The target was a methyltransferase from Sulfurimonas, possibly a single domain of it.

Target sequence: MKTTEFYNTKSTELIDRYDKADMSLLHNLFIKYIPLNSSVIDIGFGSGRDLQFLYDNGYDVWGIDPSSEFIKNAKNRFSDKKDHFFKTSVPFQKELLELNEKFEAVISIAVWMHFKQSKYEEVVANIVQLTKPDSSIIISYSDGKRLNDERYFEDVNLVYLIELFNSRGFTLVETIKHEDSLNRKNISWKTVIFKND

Starting minibinder, 91 residues: SRPPTPRERELRRLLKALLRESGDALAPHEVPAIEVAIEDPNAPVLKRSMKAIRRAFRARVRAGETGLSRRAERRVLRIIREILRVLGADV

A model of the two together, with the target as the first chain:
């Protein structure tokens, strides 16, 4: 019952990270920053809630998740896109680095608080490799300590993240704060959007 | 509280006209892109999304699938062309 299996079991039960109004805000940001009918890859897509929104709105959805259960679910849910889902984690394994596909957007929602800062450079490099010119990177994360959760948490170093993306031609264009859907006072949520030329 | 620019007012007017004149001829997933743009006409992907809408609408016209008269189809295409012109697109 390793970390991956725990993550598989808990992810759907812990998904309600935003209140309903804040979910509409996030999805409106997708519409604002991702051109219609374009391709999007979701890094750590979990239950597929964001992928489902994008799929229903005509986007070509792709996804990466380390959980075999989430991969299986996505292939069943998005059966015309079965070849768009890869069981891997960030930093990427060799085979995903050989993928020739590039995307108009990369989203990574509620995963960055689980990364050690020492991994940021590699993960940023992986994300940028997946982008087309004139693309968007949309990252959502929380800060704050969680009690009774076995997963690793670290407050996100946004200043460092901005520096890493800037060095690769991506500029921060919007930061939005969200209320925590479970009203935990020590938890804050942010969505940040980077764009290249 | 800042008043909209003349460009923003013109884009909102045209986008609202697009929704009115198209009726049910736009796909359901295309409508949110227009609605988001009405609220924020500076959305950075609006030009690319409008080009995608134009392409899809032209395809529906060719297939006879709009449910609009030919005159109404021409009005919709004219509105889309004007939106793209204001956004700085070629023709």
């Amino acid at each position: 019952m390793k970390t991956t299996e725990f993550y598989n079991t808990k992810s759907t039960e812990l998904i309600d990270r935003y209140d309903k109004a804040d979910m509409s805000l996030l999805h409106n940001l997708f519409i604002k920053y991702i051109p219609l009918n374009s391709s999007v890859i979701d890094i750590g897509f979990g239950s597929g809630r964001d992928l489902q929104f994008l799929y229903d709105n005509g986007y070509d959805v792709w996804g990466i998740d380390p959980s075999s259960e989430f991969i299986k679910n996505a292939k069943n849910r998005f059966s015309d896109k079965k070849d768009h889902f890869f069981k891997t984690s960030v930093p990427f394994q060799k085979e995903l680095l050989e993928l020739n596909e590039k995307f108009e957007a990369v989203i990574s929602i509620a995963v960055w608080m689980h990364f050690k800062q020492s991994k940021y450079e590699e993960v940023v490099a992986n994300i940028v490799q997946l982008t087309k010119p004139d693309s968007s990177i949309i990252i959502s994360y929380s800060d704050g300590k969680r009690l009774n959760d076995e997963r690793y948490f670290e407050d996100v170093n946004l200043v460092y993240l901005i520096e890493l993306f800037n060095s690769r031609g991506f500029t921060l264009v919007e930061t939005i704060k969200h209320e925590d859907s479970l009203n935990r006072k020590n938890i804050s949520w942010k969505t940040v959007i980077f764009k290249n030329d | 509280s800042r008043p909209p620019t003349p460009r923003e007012r013109e884009l909102r007017r045209l986008l609202k006209a697009l929704l009115r004149e198209s009726g049910d001829a736009l796909a359901p997933h295309e409508v949110p892109a227009i609605e988001v743009a009405i609220e924020d006409p500076n959305a950075p992907v609006l030009k690319r999304s409008m080009k995608a809408i134009r392409r899809a609408f032209r395809a529906r016209v060719r297939a006879g699938e709009t449910g609009l008269s030919r005159r109404a189809e021409r009005r919709v295409l004219r509105i889309i062309r004007e939106i793209l012109r204001v956004l700085g697109a070629d023709v």

All structures and binding outcomes described here were predicted by computation, and none was measured.

Round 1 made two substitutions in the binder's second helix, His29Asn and Pro32Tyr, which together were predicted to stabilize the complex greatly. Pro32 had only grazed the target, whereas the tyrosine lay against target Ile31 and Phe53 and hydrogen-bonded to Asn28. His29 had rested on target Asn57 and Gly58, and its replacement hydrogen-bonded to the backbone of Asn57. Binder Glu30 loosened its contact with target Leu36. A ring covering hydrophobic surface and new hydrogen bonds could both have helped, so the credit belonged to the pair. This design became the reference, the one to build on and compare with.

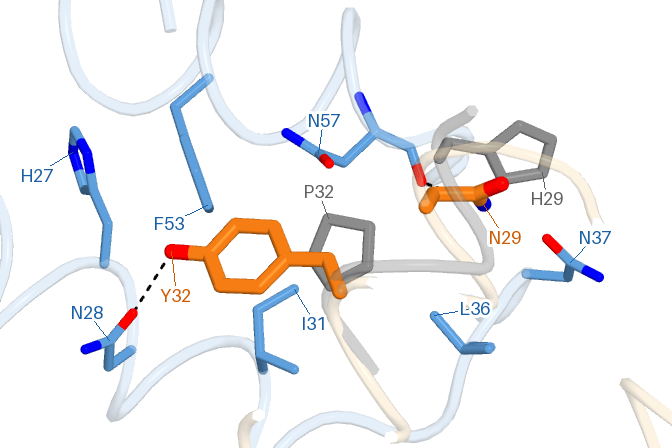
His29Asn and Pro32Tyr near target Asn28, Ile31, Phe53 and Asn57, with old side chains gray, new ones orange and target residues blue. Each close-up shows one of several predicted models, with close polar atoms joined by dashes; the discussion ignores those that don't recur across predictions.

Round 2 tried Ala33Arg in the second helix and Asp40Thr in the following loop, and the prediction was a large destabilization. Ala33 had sat against target Leu36, and Asp40 had formed a salt bridge with target Lys32. The variant could not be placed reliably, leaving its contacts unknown. Arginine may have been too bulky for an alanine's space, and threonine had no charge to offer the lysine.

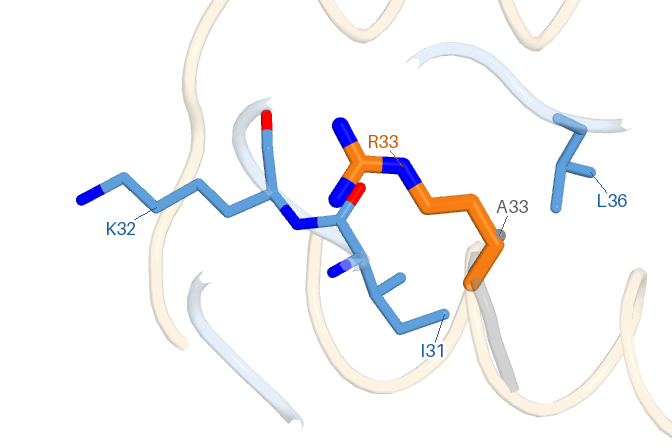
Ala33Arg overlaid on the reference pose, near target Ile31, Lys32 and Leu36.

In round 3, Glu30Asp and the third-helix substitution Ala52Leu were predicted to destabilize the complex severely. Both original residues had brushed target Leu36, and Ala52 also Asn37. No dependable binding arrangement emerged, and such light contacts explained little, though leucine might have crowded that target loop.

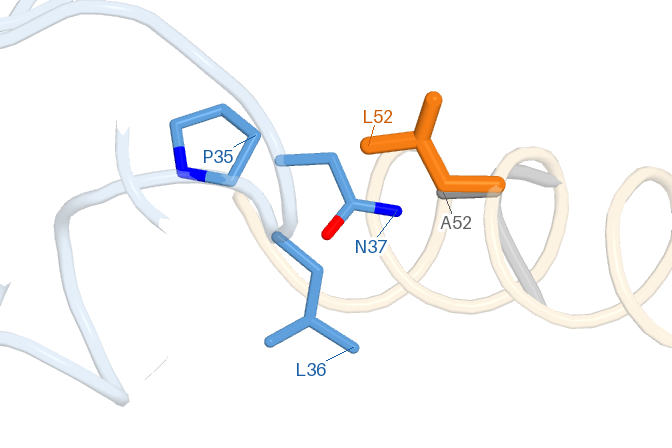
Ala52Leu overlaid on the reference pose, beside target Pro35, Leu36 and Asn37.

Round 4 changed the same positions with Glu30Val and Ala52Val, a pair predicted to stabilize the complex. Val30 still only skimmed target Leu36, but Val52 settled against target Asn37, suggesting that a modest increase in size suited this spot. Nearby, binder Asn42 took over from Ala43 in touching target Lys32, and binder Pro44 drew away from target Tyr33 and Lys195. Both valines were carried forward in the new reference.

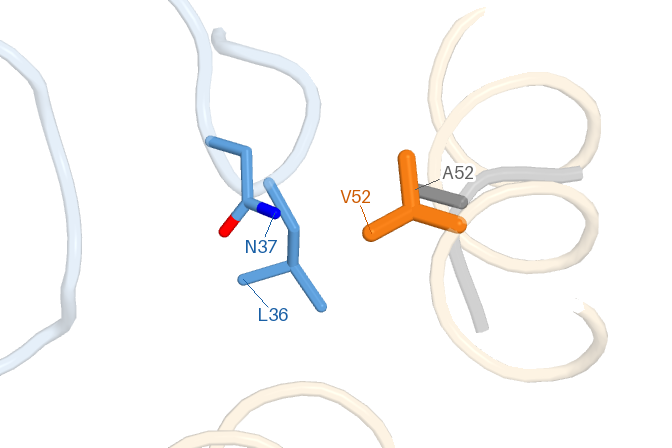
Ala52Val beside target Leu36 and Asn37.

Round 5 put Arg48Lys and Ile53Lys into the third helix and was predicted to destabilize the complex strongly. Arg48 had lain against target Pro35, formed salt bridges with Glu104 and Asp134, and hydrogen-bonded to the latter's backbone. Ile53 had covered target Leu36. The variant's placement was uncertain, but lysine at 48 would keep the charge without arginine's broad, hydrogen-bonding tip, and at 53 it would bring a charge to a hydrophobic contact.

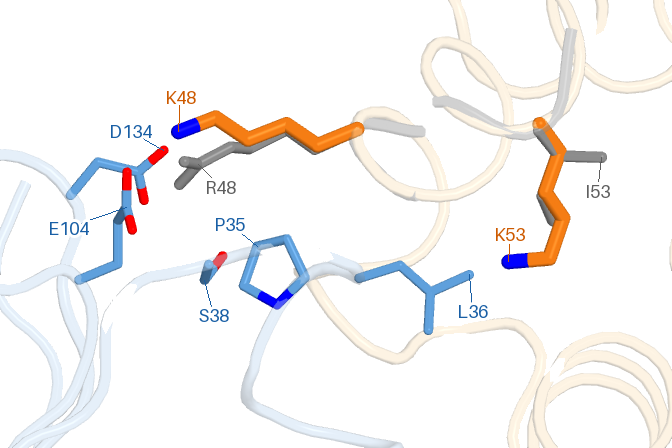
Arg48Lys and Ile53Lys overlaid on the reference pose, near target Pro35, Leu36, Glu104 and Asp134.

For round 6, Asn29Tyr with Arg48Leu, the computed result was a much less stable complex. There was no trustworthy pose to inspect. Leucine could not have kept the salt bridges to target Glu104 and Asp134, and the larger tyrosine may have disrupted the hydrogen bond to the backbone of target Asn57.

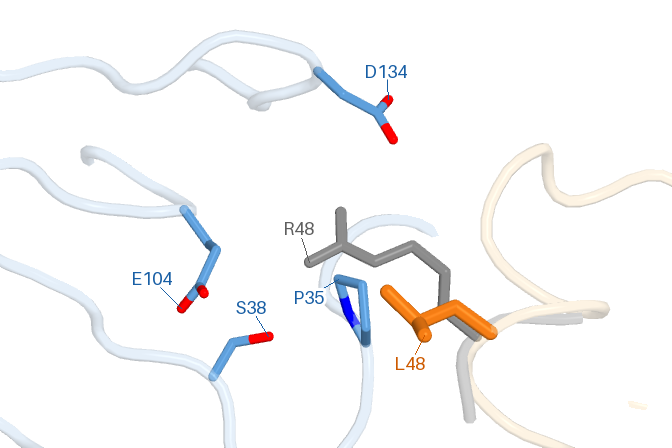
Arg48Leu overlaid on the reference pose, near target Pro35, Glu104 and Asp134.

Round 7 combined Arg20Glu, in the first helix, with Val52Ala, and was predicted to destabilize the complex greatly. Back as alanine, position 52 scarcely reached target Leu36 and Asn37, and the shifts around binder Asn42, Ala43 and Pro44 seen in round 4 were reversed. That fitted a useful role for Val52. Position 20 had no lasting target contact before or after, but reversing its charge could have affected the binder's own fold or longer-range attraction.

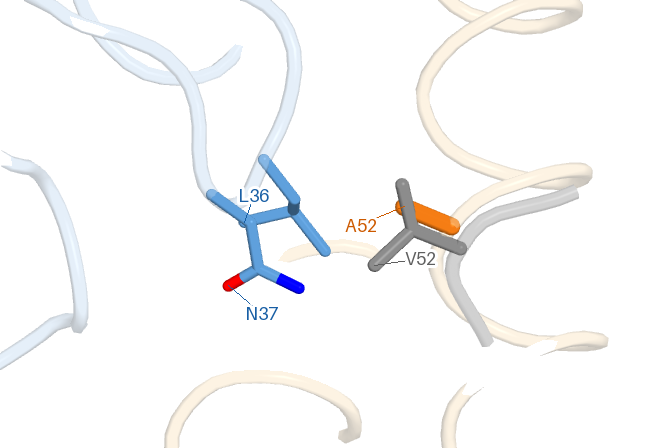
Val52Ala beside target Leu36 and Asn37.

In round 8, Arg48Val and Ile53Val gave a large predicted destabilization. Val48 still touched target Pro35, but the salt bridges and the backbone hydrogen bond were gone. The shorter Val53 hardly reached target Leu36, and binder Asn42 again gave way to Ala43 at target Lys32. Lost charge pairing and thinner hydrophobic cover were both plausible causes.

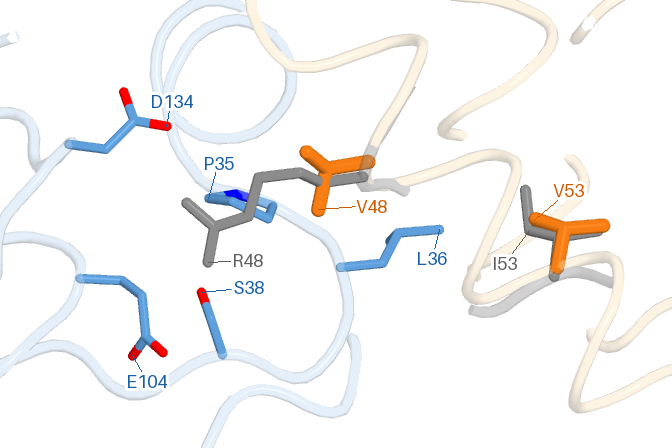
Arg48Val and Ile53Val near target Pro35, Leu36, Glu104 and Asp134.

Round 9 introduced Tyr32Arg and the loop substitution Asn42Gln, which were predicted to leave stability about unchanged. Arg32 kept the hydrogen bond to target Asn28 and the contact with Phe53, though not Ile31, while Gln42 reached target Tyr33 as well as Lys32. Binder Arg48 lost its bonds to target Asp134 but stayed paired with Glu104. Gains and losses may have offset each other, and neither substitution was kept.

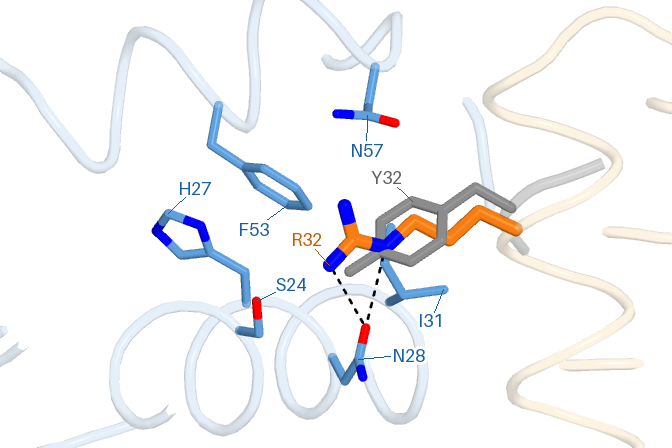
Tyr32Arg near target Asn28, Ile31 and Phe53.

Round 10 paired Asp40Tyr with Arg48Leu, and the complex was predicted to be far less stable. Tyr40 lay against target Asn28 and Lys32, and Leu48 against target Pro35, so both positions remained in the interface, but without their salt bridges. Binder Val36 and Asn42 made new interactions with target Lys32, which apparently could not compensate for losing matched charges.

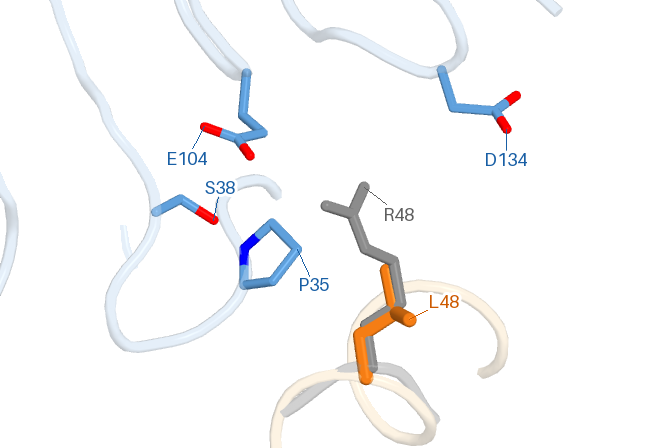
Arg48Leu near target Pro35, Glu104 and Asp134.

The substitutions of round 11, Asn42Gln and Ser49Val, were predicted to destabilize the complex sharply. Asn42 had touched target Lys32, while Ser49, in the third helix, had nestled against target Leu36 and hydrogen-bonded to its backbone. The variant found no convincing position. Because Gln42 had been tolerated in round 9, albeit with another partner, suspicion fell on Val49, which was bulkier than serine and lacked its hydroxyl.

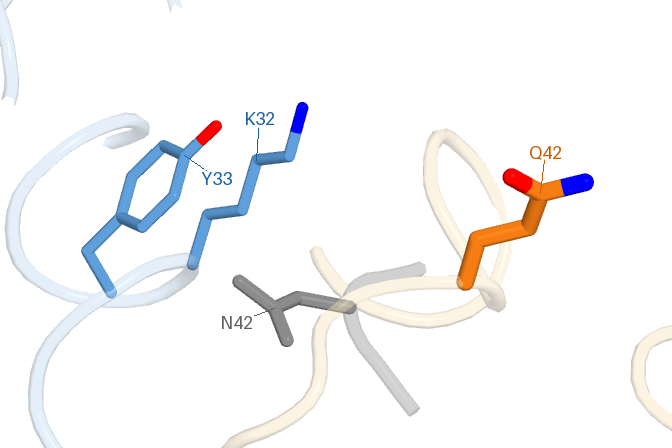
Asn42Gln overlaid on the reference pose, beside target Lys32 and Tyr33.

Round 12 tested Tyr32Arg with Arg48Trp, for a large predicted loss of stability. Arg32 behaved as in round 9. Trp48 touched target Pro35 and Glu104 and hydrogen-bonded to the backbone of Leu36, but a neutral ring could form no salt bridge. The likelier problem was therefore the loss of Arg48, for which size and hydrogen bonding seemed a poor exchange.

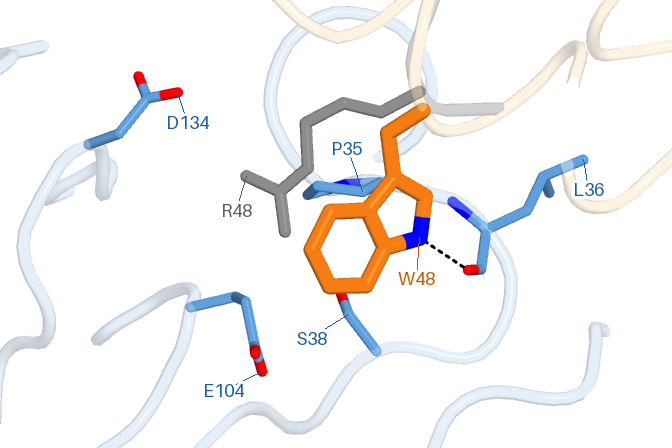
Arg48Trp near target Pro35, Leu36, Glu104 and Asp134.

In round 13, Val36Gly in the second helix and Val45Leu in the third were predicted to destabilize the complex heavily. Val36 had rested on target Asn28 and Ile31, and Val45 had fitted along the target from Lys32 to Pro35. Without a reliable pose, the cause remained open. Glycine would remove a side chain and might weaken the helix, while leucine might overfill a snug site.

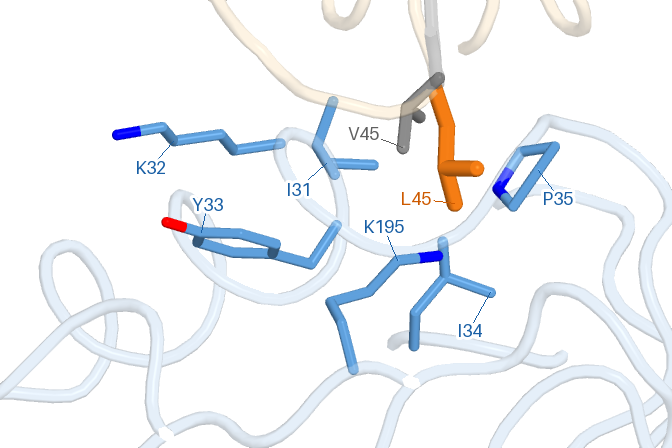
Val45Leu overlaid on the reference pose, near target Lys32, Tyr33, Ile34 and Pro35.

Round 14 made Tyr32Trp and Val36Met, and the modelled complex was strongly destabilized. The original residues sat one helical turn apart, both contacting target Asn28 and Ile31. Enlarging both may have crowded that shared surface, and tryptophan lacked tyrosine's hydrogen-bonding hydroxyl, but the variant's position was too uncertain to check either idea.

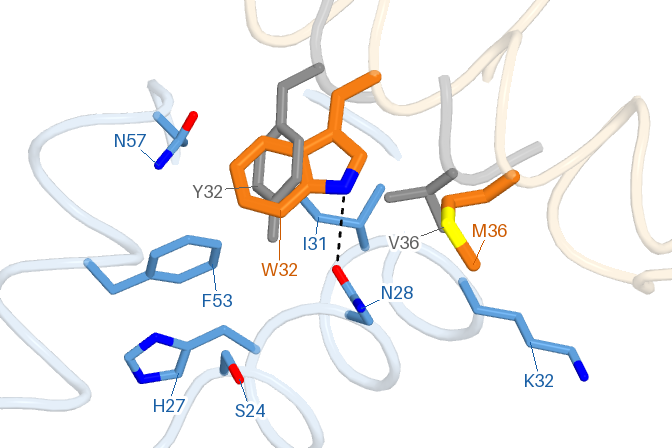
Tyr32Trp and Val36Met overlaid on the reference pose, near target Asn28, Ile31 and Phe53.

Round 15 brought Glu35Arg and Val36Ile to the second helix and was predicted to stabilize the complex. Ile36 kept the contacts with target Asn28 and Ile31 and extended to Lys32, whose backbone now hydrogen-bonded with binder Asn42. Isoleucine, branched like valine but one carbon larger, plausibly filled the space better. Position 35 made no persistent target contact in either form, although an indirect effect of its charge could not be excluded. Both substitutions were kept.

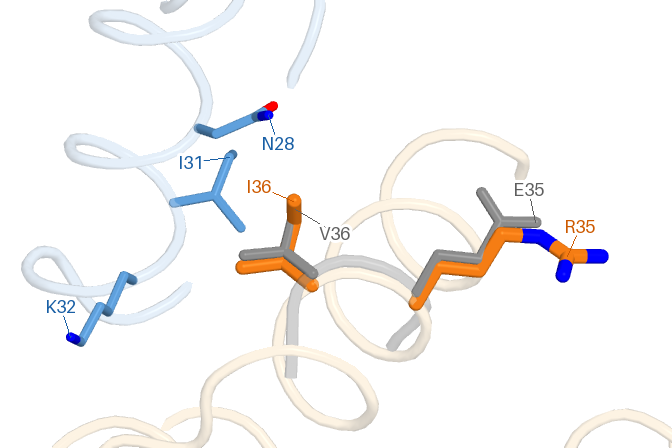
Val36Ile and Glu35Arg, shown with target Asn28, Ile31 and Lys32.

That design was the best overall, predicted to form a far more stable complex than the starting binder. It carried His29Asn, Glu30Val, Pro32Tyr, Glu35Arg, Val36Ile and Ala52Val.

Final sequence: SRPPTPRERELRRLLKALLRESGDALAPNVVYAIRIAIEDPNAPVLKRSMKVIRRAFRARVRAGETGLSRRAERRVLRIIREILRVLGADV

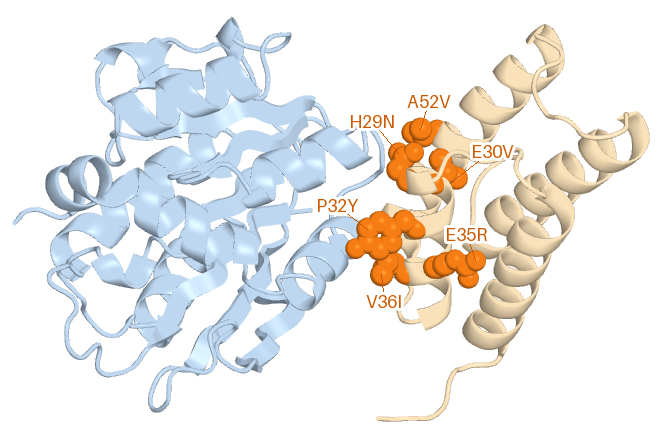
The whole final complex, with the target pale blue, the binder pale orange and the side chains that differ from the start as orange spheres.

So what did this target want from a binder? Substitutions always came in pairs, so the preferences at single positions were inferences. Along the binder's second helix, the predictions favored Asn29 bonding to the backbone of target Asn57, a residue like Tyr32 that could both cover target Phe53 and hydrogen-bond to Asn28, and a branched hydrophobic Ile36 over target Ile31. Around the target's Pro35 to Asn37 loop, they favored a close fit from the binder: small Ala33, hydrogen-bonding Ser49, and moderately sized hydrophobic Val45, Val52 and Ile53.

They also favored matched charges, with binder Asp40, supported by Asn42, at target Lys32, and binder Arg48 facing target Glu104 and Asp134. Every variant lacking that arginine was predicted to be much less stable, even the one with lysine. The changes to avoid, by these predictions, were trading salt bridges for neutral contact, placing charge or extra bulk against target Leu36, and stripping or overfilling the closely fitted hydrophobic positions.